A binder for this site on Terminal flower 1, a seed plant protein, has to cover greasy side chains that lie among charged groups and exposed loop backbone. The chemical problem is to bury the nonpolar surface without leaving polar groups short of partners.

Target sequence: MAKVSDPLVVGRVIGDVIESFSPTVKMTVTYNSNVKDIKSNSSQGQSLKQVYNGHELFPSAVTMKPKVEVHGGDMRSFFTLIMTDPDVPGPSDPYLREHLHWIVTDIPGTTDASFGREVVNYEMPRPNIGIHRFVFLLFKQNRRETVITVPSSRDRFSTRKFAEENELGLPVAAVFFNAQRETAARRR

Starting binder, a 66-residue minibinder with three helices: MSYTDEELEELARALLAAETEEERGVASTLFVFARYATEGISPRTEREYELIRQGRFDELEAYLNQ

Folding the sequences together gives this model.
């Protein structure tokens, strides 16, 4: 079999960050990078990069927060989005696991993260040591304003503990990409 | 965190068996992550990474079989 069975399992996002769960909502994460390619046929001069599990993105493609669409629920359903890096300072010895990159709460179903409340501002990925996983997790809230705690630090963040403390349950969607420090050779 | 030799071999086989650029991209990224997570920086991880980035998969297969 040529394909990886489940990148969340094989890539150990399940295990290192979250427990096994049943996906019930589709979440799409799309980065809109500013492309200055003079030979491009793009009418907008932009490059859209959708996150697929296990794919690699360059740090330069993920400097600005992405569009995160929630395809499910209804306008009376609310969701919490969390973005973390479990591989800090590096994946072989991640003693600062997890590094928190983003929290958006109260996202109405059928909308996107821009309709929610940004509790922790987006911090661009800056992987320095090795290859890091950058994990997006979506949780269904029991009600509007379910999230009442504010993390005091981005380092040593625990997705499991945060979800438990705020009654978020298991994730309803997850996606991740890998990134590592860019080199001149890779850009060629 | 570490991957077993069997898990790494399975990831390597998936990479070498990939038929599309998309499949190859996913498989290579997961393999490189898994090797780095297990060993950190080493002559093996650097050599594997070099071969993968350059698309030298026949040489990668030979290297892995040593």
């Amino acid at each position: 079999m040529a394909k990886v069975s489940d990148p969340l399992v094989v890539g150990r996002v399940i295990g290192d960050v979250i427990e096994s769960f049943s996906p019930t909502v589709k979440m799409t994460v799309t980065y809109n990078s500013n492309v200055k390619d003079i030979k491009s046929n793009s009418s907008q001069g932009q490059s859209l990069k959708q996150v697929y599990n296990g794919h690699e993105l360059f740090p330069s493609a993920v400097t600005m927060k992405p569009k995160v669409e929630v395809h499910g629920g209804d306008m009376r359903s609310f969701f919490t989005l969390i973005m973390t890096d479990p591989d800090v300072p590096g994946p072989s010895d991640p003693y600062l696991r997890e590094h928190l990159h983003w929290i958006v709460t109260d996202i109405p179903g059928t909308t996107d993260a821009s309709f929610g409340r940004e509790v922790v501002n987006y911090e661009m990925p800056r992987p320095n040591i090795g290859i890091h996983r950058f994990v997006f997790l979506l949780f269904k809230q029991n009600r509007r304003e379910t999230v009442i705690t504010v993390p005091s630090s981005r380092d040593r963040f625990s997705t499991r503990k945060f979800a438990e403390e705020n009654e978020l349950g298991l994730p309803v969607a997850a996606v991740f990409f890998n990134a590592q420090r860019e080199t001149a050779a890779r850009r060629r | 965190m570490s991957y077993t030799d069997e898990e790494l071999e399975e990831l390597a086989r998936a990479l070498l068996a990939a038929e599309t650029e998309e499949e190859r991209g996913v498989a290579s990224t997961l393999f490189v992550f898994a090797r780095y997570a297990t060993e950190g920086i080493s002559p093996r991880t650097e050599r594997e990474y070099e071969l993968i980035r350059q698309g030298r998969f026949d040489e990668l297969e030979a290297y892995l079989n040593q």

The binder's N-terminal end and first helix meet target Val10 and Arg12. Its second helix runs from target Lys3 and His55 toward Pro91 and Ile131, and its third reaches Gln180. All structures and outcomes here are computed by a structure prediction model, not measured. Changes are always in the binder, and each mutant is compared with the baseline, the best design up to that point.

## Mutant 1: positions 23 and 32

Aspartate replaces Glu23 and isoleucine replaces Val32, both in the second helix. The glutamate forms a salt bridge with target Lys3, and the valine rests on target Ile131.

Predicted binding is stronger, and this becomes the baseline. Asp23 touches Lys3 without the salt bridge, while Ile32 stays on Ile131. Binder Leu30 gains target Pro7 and Val10, and binder Thr29 hydrogen-bonds to the backbone of target Gly54. The helix may sit better, though neither change can be credited alone.

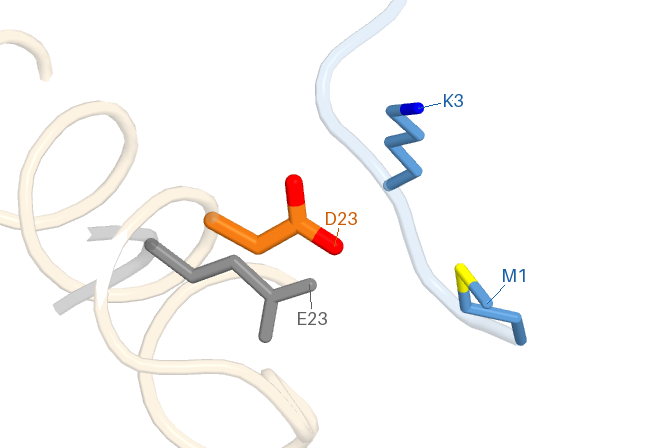
Aspartate in place of Glu23 near target Met1 and Lys3, with the old side chain gray, the new one orange and target residues blue. Only one of the repeated predictions is pictured each time, with dashes for its possible hydrogen bonds; a bond that most other predictions lack is treated as absent in the text.

## Mutant 2: positions 32 and 33

Ile32, which contacts target Ile131, reverts to valine. Leucine replaces Phe33, whose ring lies against target Asp87, Pro91, Ile131 and Arg133.

The mutant scores far below the baseline, with no reliable placement on the target. Since the starting design accommodates Val32, suspicion falls on leucine, which lacks the ring's broad, flat surface.

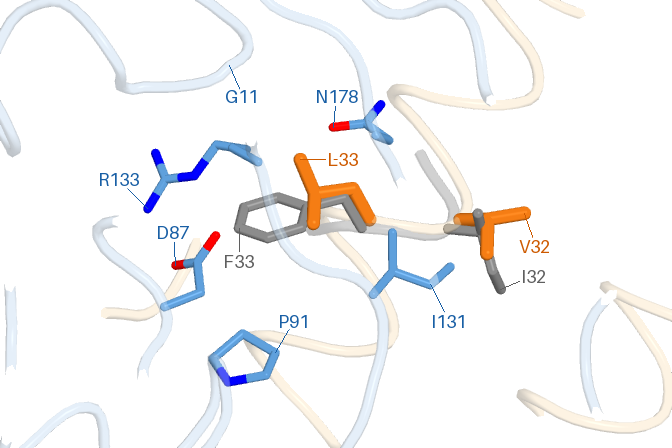
Leucine at 33 and valine at 32, with target Asp87, Pro91, Ile131 and Arg133.

## Mutant 3: positions 14 and 33

Here glutamate stands in place of Ala14, which grazes target Ala2 and Val4 from the first helix. Tryptophan takes over from Phe33 in the pocket around target Pro91 and Ile131.

Predicted binding is much weaker. Trp33 keeps the pocket contacts and even hydrogen-bonds to the Ile131 backbone, while Glu14 only brushes target Val4 and Ser5. However, binder Leu30 loses target Val4 and binder Ala37 loses Pro91. The larger ring may displace the helix, or the charge may suit its nonpolar surroundings poorly.

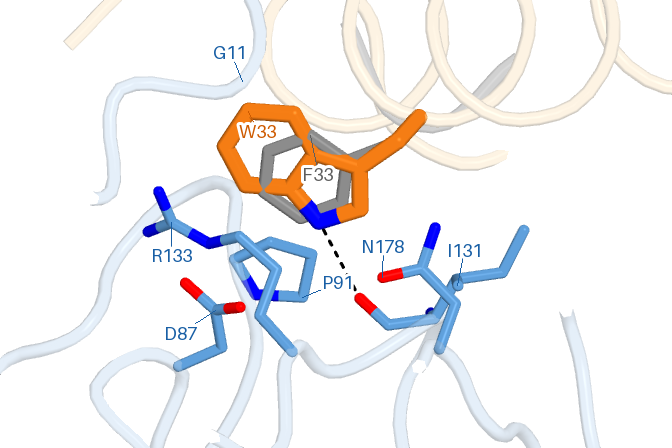
Tryptophan in place of Phe33 among target Asp87, Pro91, Ile131 and Arg133.

## Mutant 4: positions 26 and 33

Tryptophan again replaces Phe33 in its pocket, now with alanine in place of Val26, which lightly touches target Pro7, Asn53, Gly54 and His55.

The pair is expected to hurt badly, and the model finds no convincing complex. Tryptophan is common to this mutant and the previous one, suggesting that it is too bulky, although it is never tested alone.

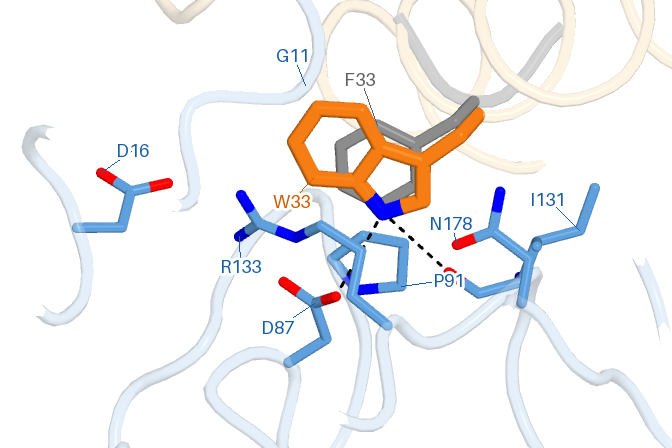
Tryptophan at 33, with target Asp87, Pro91, Ile131 and Arg133.

## Mutant 5: positions 49 and 53

In the third helix, leucine replaces Tyr49, which lies against target Gln180 and hydrogen-bonds to it. Lysine replaces Arg53, which just reaches target Ala185.

This mutant scores above the baseline, and both changes carry forward. Leu49 still leans on Gln180, Lys53 brushes it, and binder Val26 settles against target Gly54. The tyrosine's hydrogen bond appears dispensable, perhaps because water can satisfy glutamine equally well. The contacts do not clearly explain the gain.

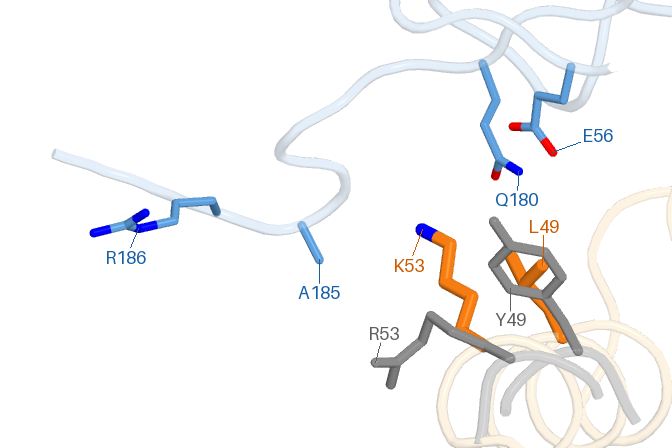
Leucine at 49 and lysine at 53, near target Gln180, Ala185 and Arg186.

## Mutant 6: positions 29 and 37

Tyrosine replaces Thr29, which sits against target Gly54 and Asn178. Arginine replaces Ala37, which skims target Pro91 and Ser92.

Predicted binding becomes far weaker. Tyr29 hydrogen-bonds to target Glu56 and Arg37 forms a salt bridge with target Asp16, but Arg37 also approaches the like charges of target Arg97 and Arg133. Binder Ser2 loses its hydrogen bond to target Arg12. Repulsion and added bulk probably outweigh the new polar pairs.

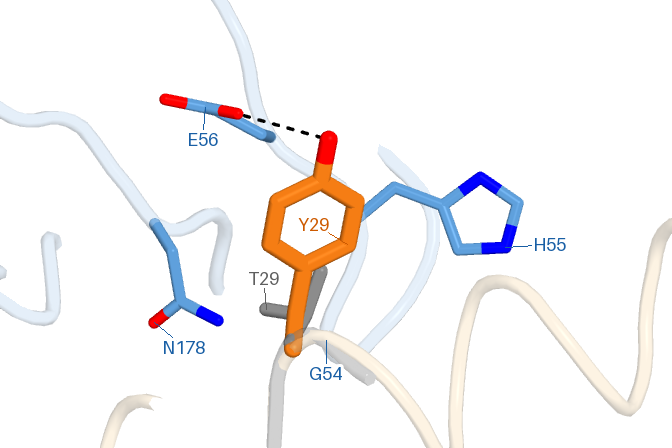
Tyrosine in place of Thr29, with target Gly54, His55, Glu56 and Asn178.

## Mutant 7: positions 3 and 11

Aspartate replaces Tyr3, which lies along target Arg12 and hydrogen-bonds to the backbone of target Val10. Valine replaces Leu11, another neighbor of Val10.

The result scores well below the baseline and has no dependable binding geometry. Aspartate might seem a natural partner for arginine, but both replacements are shorter and probably leave Val10 poorly covered.

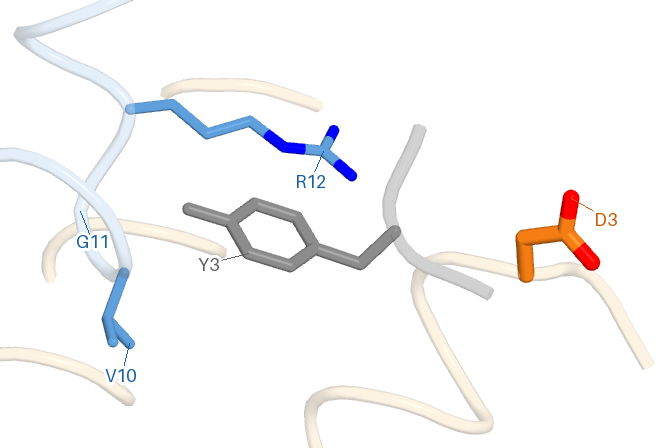
Aspartate at 3, overlaid on the baseline pose beside target Val10, Gly11 and Arg12.

## Mutant 8: positions 14 and 17

Glycine replaces Ala14, removing its light contact with target Ala2 and Val4. Arginine replaces Ala17, which has no consistent target partner.

These changes are expected to hurt considerably. Neither new residue holds a contact, binder Asp23 leaves target Lys3, and binder Leu30 leaves target Val4. Glycine may loosen the first helix, and arginine may be unwelcome near the target's positively charged N-terminal end.

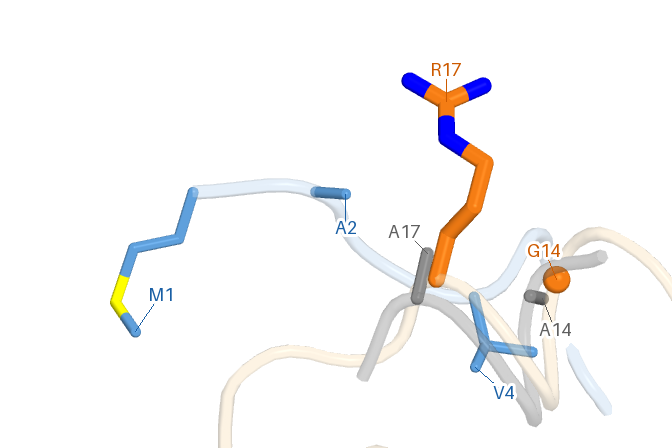
Glycine at 14 and arginine at 17, near target Met1, Ala2 and Val4.

## Mutant 9: positions 22 and 23

Glu22, which rests on target His55, becomes aspartate. Asp23, beside target Lys3, becomes asparagine.

Though both changes are conservative, predicted binding is much weaker and the binder's position is uncertain. A shorter acid may fall short of His55, and a neutral amide gives up the attraction to Lys3.

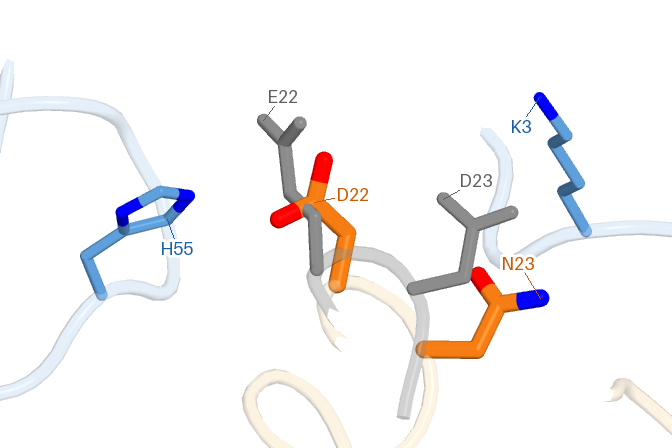
Aspartate at 22 and asparagine at 23, overlaid on the baseline pose with target Lys3 and His55.

## Mutant 10: positions 2 and 23

Asparagine replaces Ser2, which makes a backbone hydrogen bond with target Arg12. Threonine replaces Asp23 next to target Lys3.

The mutant scores far lower than the baseline, without a trustworthy pose. A backbone bond need not depend on the side chain, so the repeated loss of negative charge at 23 is a plausible cause, though Asn2 could contribute.

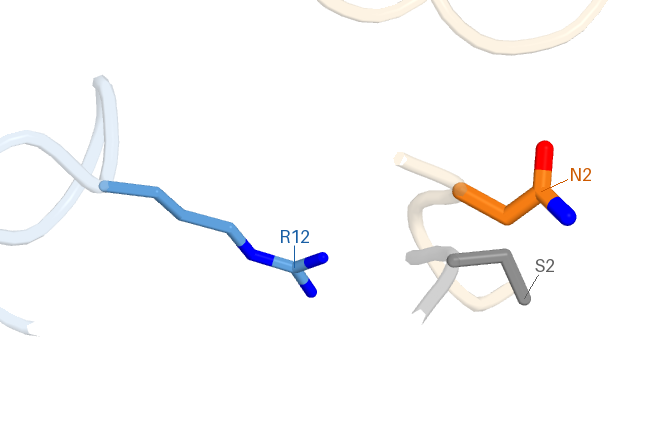
Asparagine in place of Ser2 beside target Arg12.

## Mutant 11: positions 17 and 40

Methionine replaces Ala17, which makes no lasting target contact. Serine replaces Gly40, a loop residue that grazes target Ser92.

Together they are expected to hurt severely, and no well-defined complex emerges. The baseline's sparse contacts here do not explain this. The loop may need a backbone shape that glycine adopts most easily.

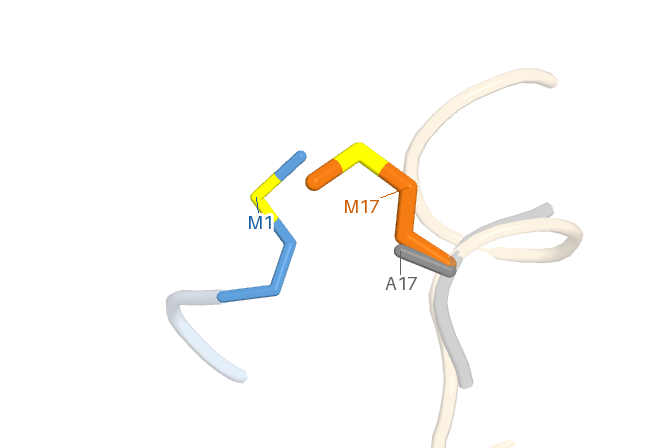
Methionine at 17, overlaid on the baseline pose near target Met1.

## Mutant 12: positions 33 and 36

Valine replaces Phe33 in the pocket by target Pro91 and Arg133. Phenylalanine replaces Tyr36, which covers target Gly130 and Ile131.

Predicted binding is far weaker, and the model cannot place the binder with confidence. Position 36 loses only a hydroxyl, whereas position 33 loses its ring, so an underfilled pocket is the likelier explanation.

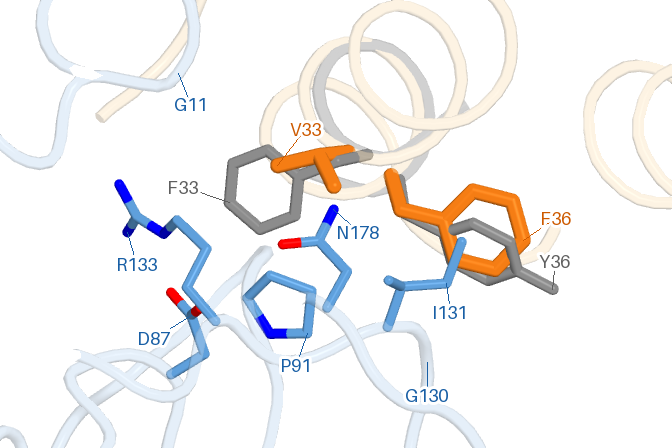
Valine at 33 and phenylalanine at 36, overlaid on the baseline pose with target Pro91, Gly130, Ile131 and Arg133.

## Mutant 13: positions 14 and 17

Valine goes in place of Ala14, which only skims target Ala2 and Val4. Methionine goes in place of Ala17, still without a regular partner.

The pair is expected to help and becomes the baseline. Val14 packs against target Ala2 and Lys3, and Met17 brushes Ala2. Binder Val26 gains target Val4 and His55, although binder Ile32 loses target Ile131 and binder Thr29 loses target Gly54. A modest nonpolar group at 14 plausibly supports the target's N-terminal segment better than glycine or glutamate can. Met17 is tolerated here, which points toward Ser40 as the problem in mutant 11.

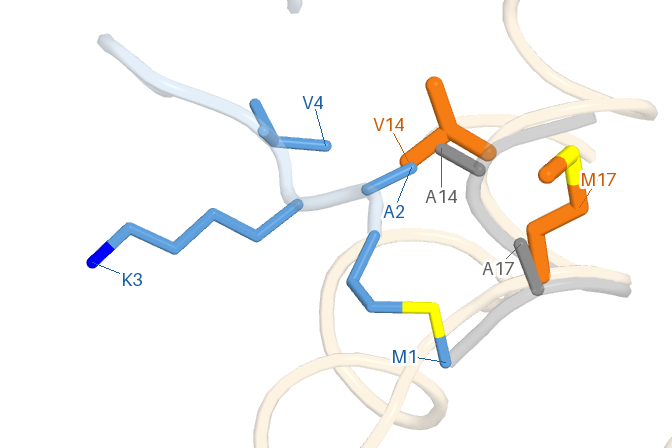
Valine at 14 and methionine at 17, with target Met1, Ala2, Lys3 and Val4.

## Mutant 14: positions 26 and 33

Glutamate replaces both Val26, now against target Val4, Gly54 and His55, and Phe33, in the pocket around target Ile131.

This scores far below the baseline, with no credible pose. Burying carboxylates in place of nonpolar groups is probably costly, and position 33 has target Asp87 close by as well as Arg133.

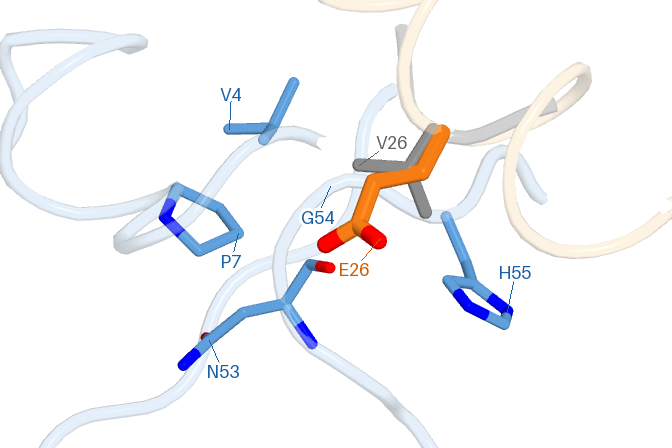
Glutamate at 26, overlaid on the baseline pose with target Val4, Pro7, Gly54 and His55.

## Mutant 15: positions 22 and 30

Leucine replaces Glu22 beside target His55. Valine replaces Leu30, which nestles among target Val4, Pro7, Val10 and Phe176.

Much weaker binding is predicted, and the docking is unreliable. Valine probably cannot reach across this hydrophobic patch, and it is less suited to a helix. Losing the glutamate may add to the damage.

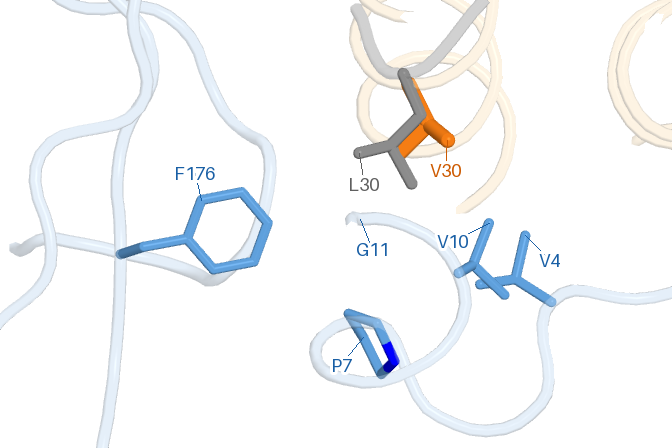
Valine in place of Leu30 among target Val4, Pro7, Val10 and Phe176.

## Mutant 16: positions 18 and 19

In the loop after the first helix, valine replaces Ala18, which grazes target Ala2. Phenylalanine replaces Glu19, which lightly touches target Met1 and Ala2.

The changes are expected to hurt greatly, leaving no clear bound arrangement. Such faint contacts explain little, but bulkier hydrophobic groups may disturb the turn between the helices.

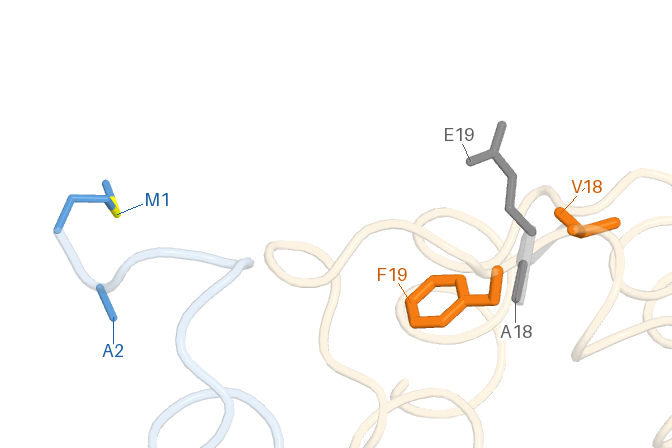
Valine at 18 and phenylalanine at 19, near target Met1 and Ala2.

## The resulting design

Mutant 13 is the best design overall. It carries Val14, Met17, Asp23, Ile32, Leu49 and Lys53, scores far above the start, and has a confidently predicted interface.

Final sequence: MSYTDEELEELARVLLMAETEEDRGVASTLFIFARYATEGISPRTERELELIKQGRFDELEAYLNQ

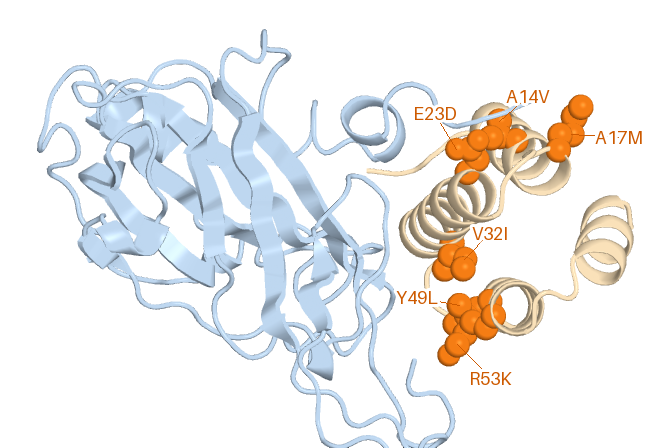
The final complex, with the target pale blue, the binder pale orange and the side chains that differ from the start as orange spheres.

## What the target wants

The predictions favor a closely fitted nonpolar core on the binder's second helix. Phe33 fills the pocket formed by target Asp87, Pro91, Ile131 and Arg133, and every mutant with a smaller, larger or charged residue there scores far lower. Leu30 spans target Val4, Pro7, Val10 and Phe176, supported by Val26 and by compact residues at 29 and 37. Tyr36 covers target Gly130.

Toward the target's N-terminal end, the favored binder has Tyr3 and Leu11 on target Val10, Ser2 and Glu7 engaging target Arg12, and a small hydrophobe such as valine at 14. Glutamate at 22 and an acid at 23 face target His55 and Lys3. Leucine at 49 suffices against target Gln180, while binder Lys53 remains near the like charge of target Arg186, a possible place to improve.

The predictions argue against burying charge in the core, putting arginine at 37, adding bulk at 18 and 19, or replacing Gly40. New hydrogen bonds and salt bridges do not rescue mutants that lose existing contacts. Because all changes come in pairs, these preferences for individual positions remain inferences.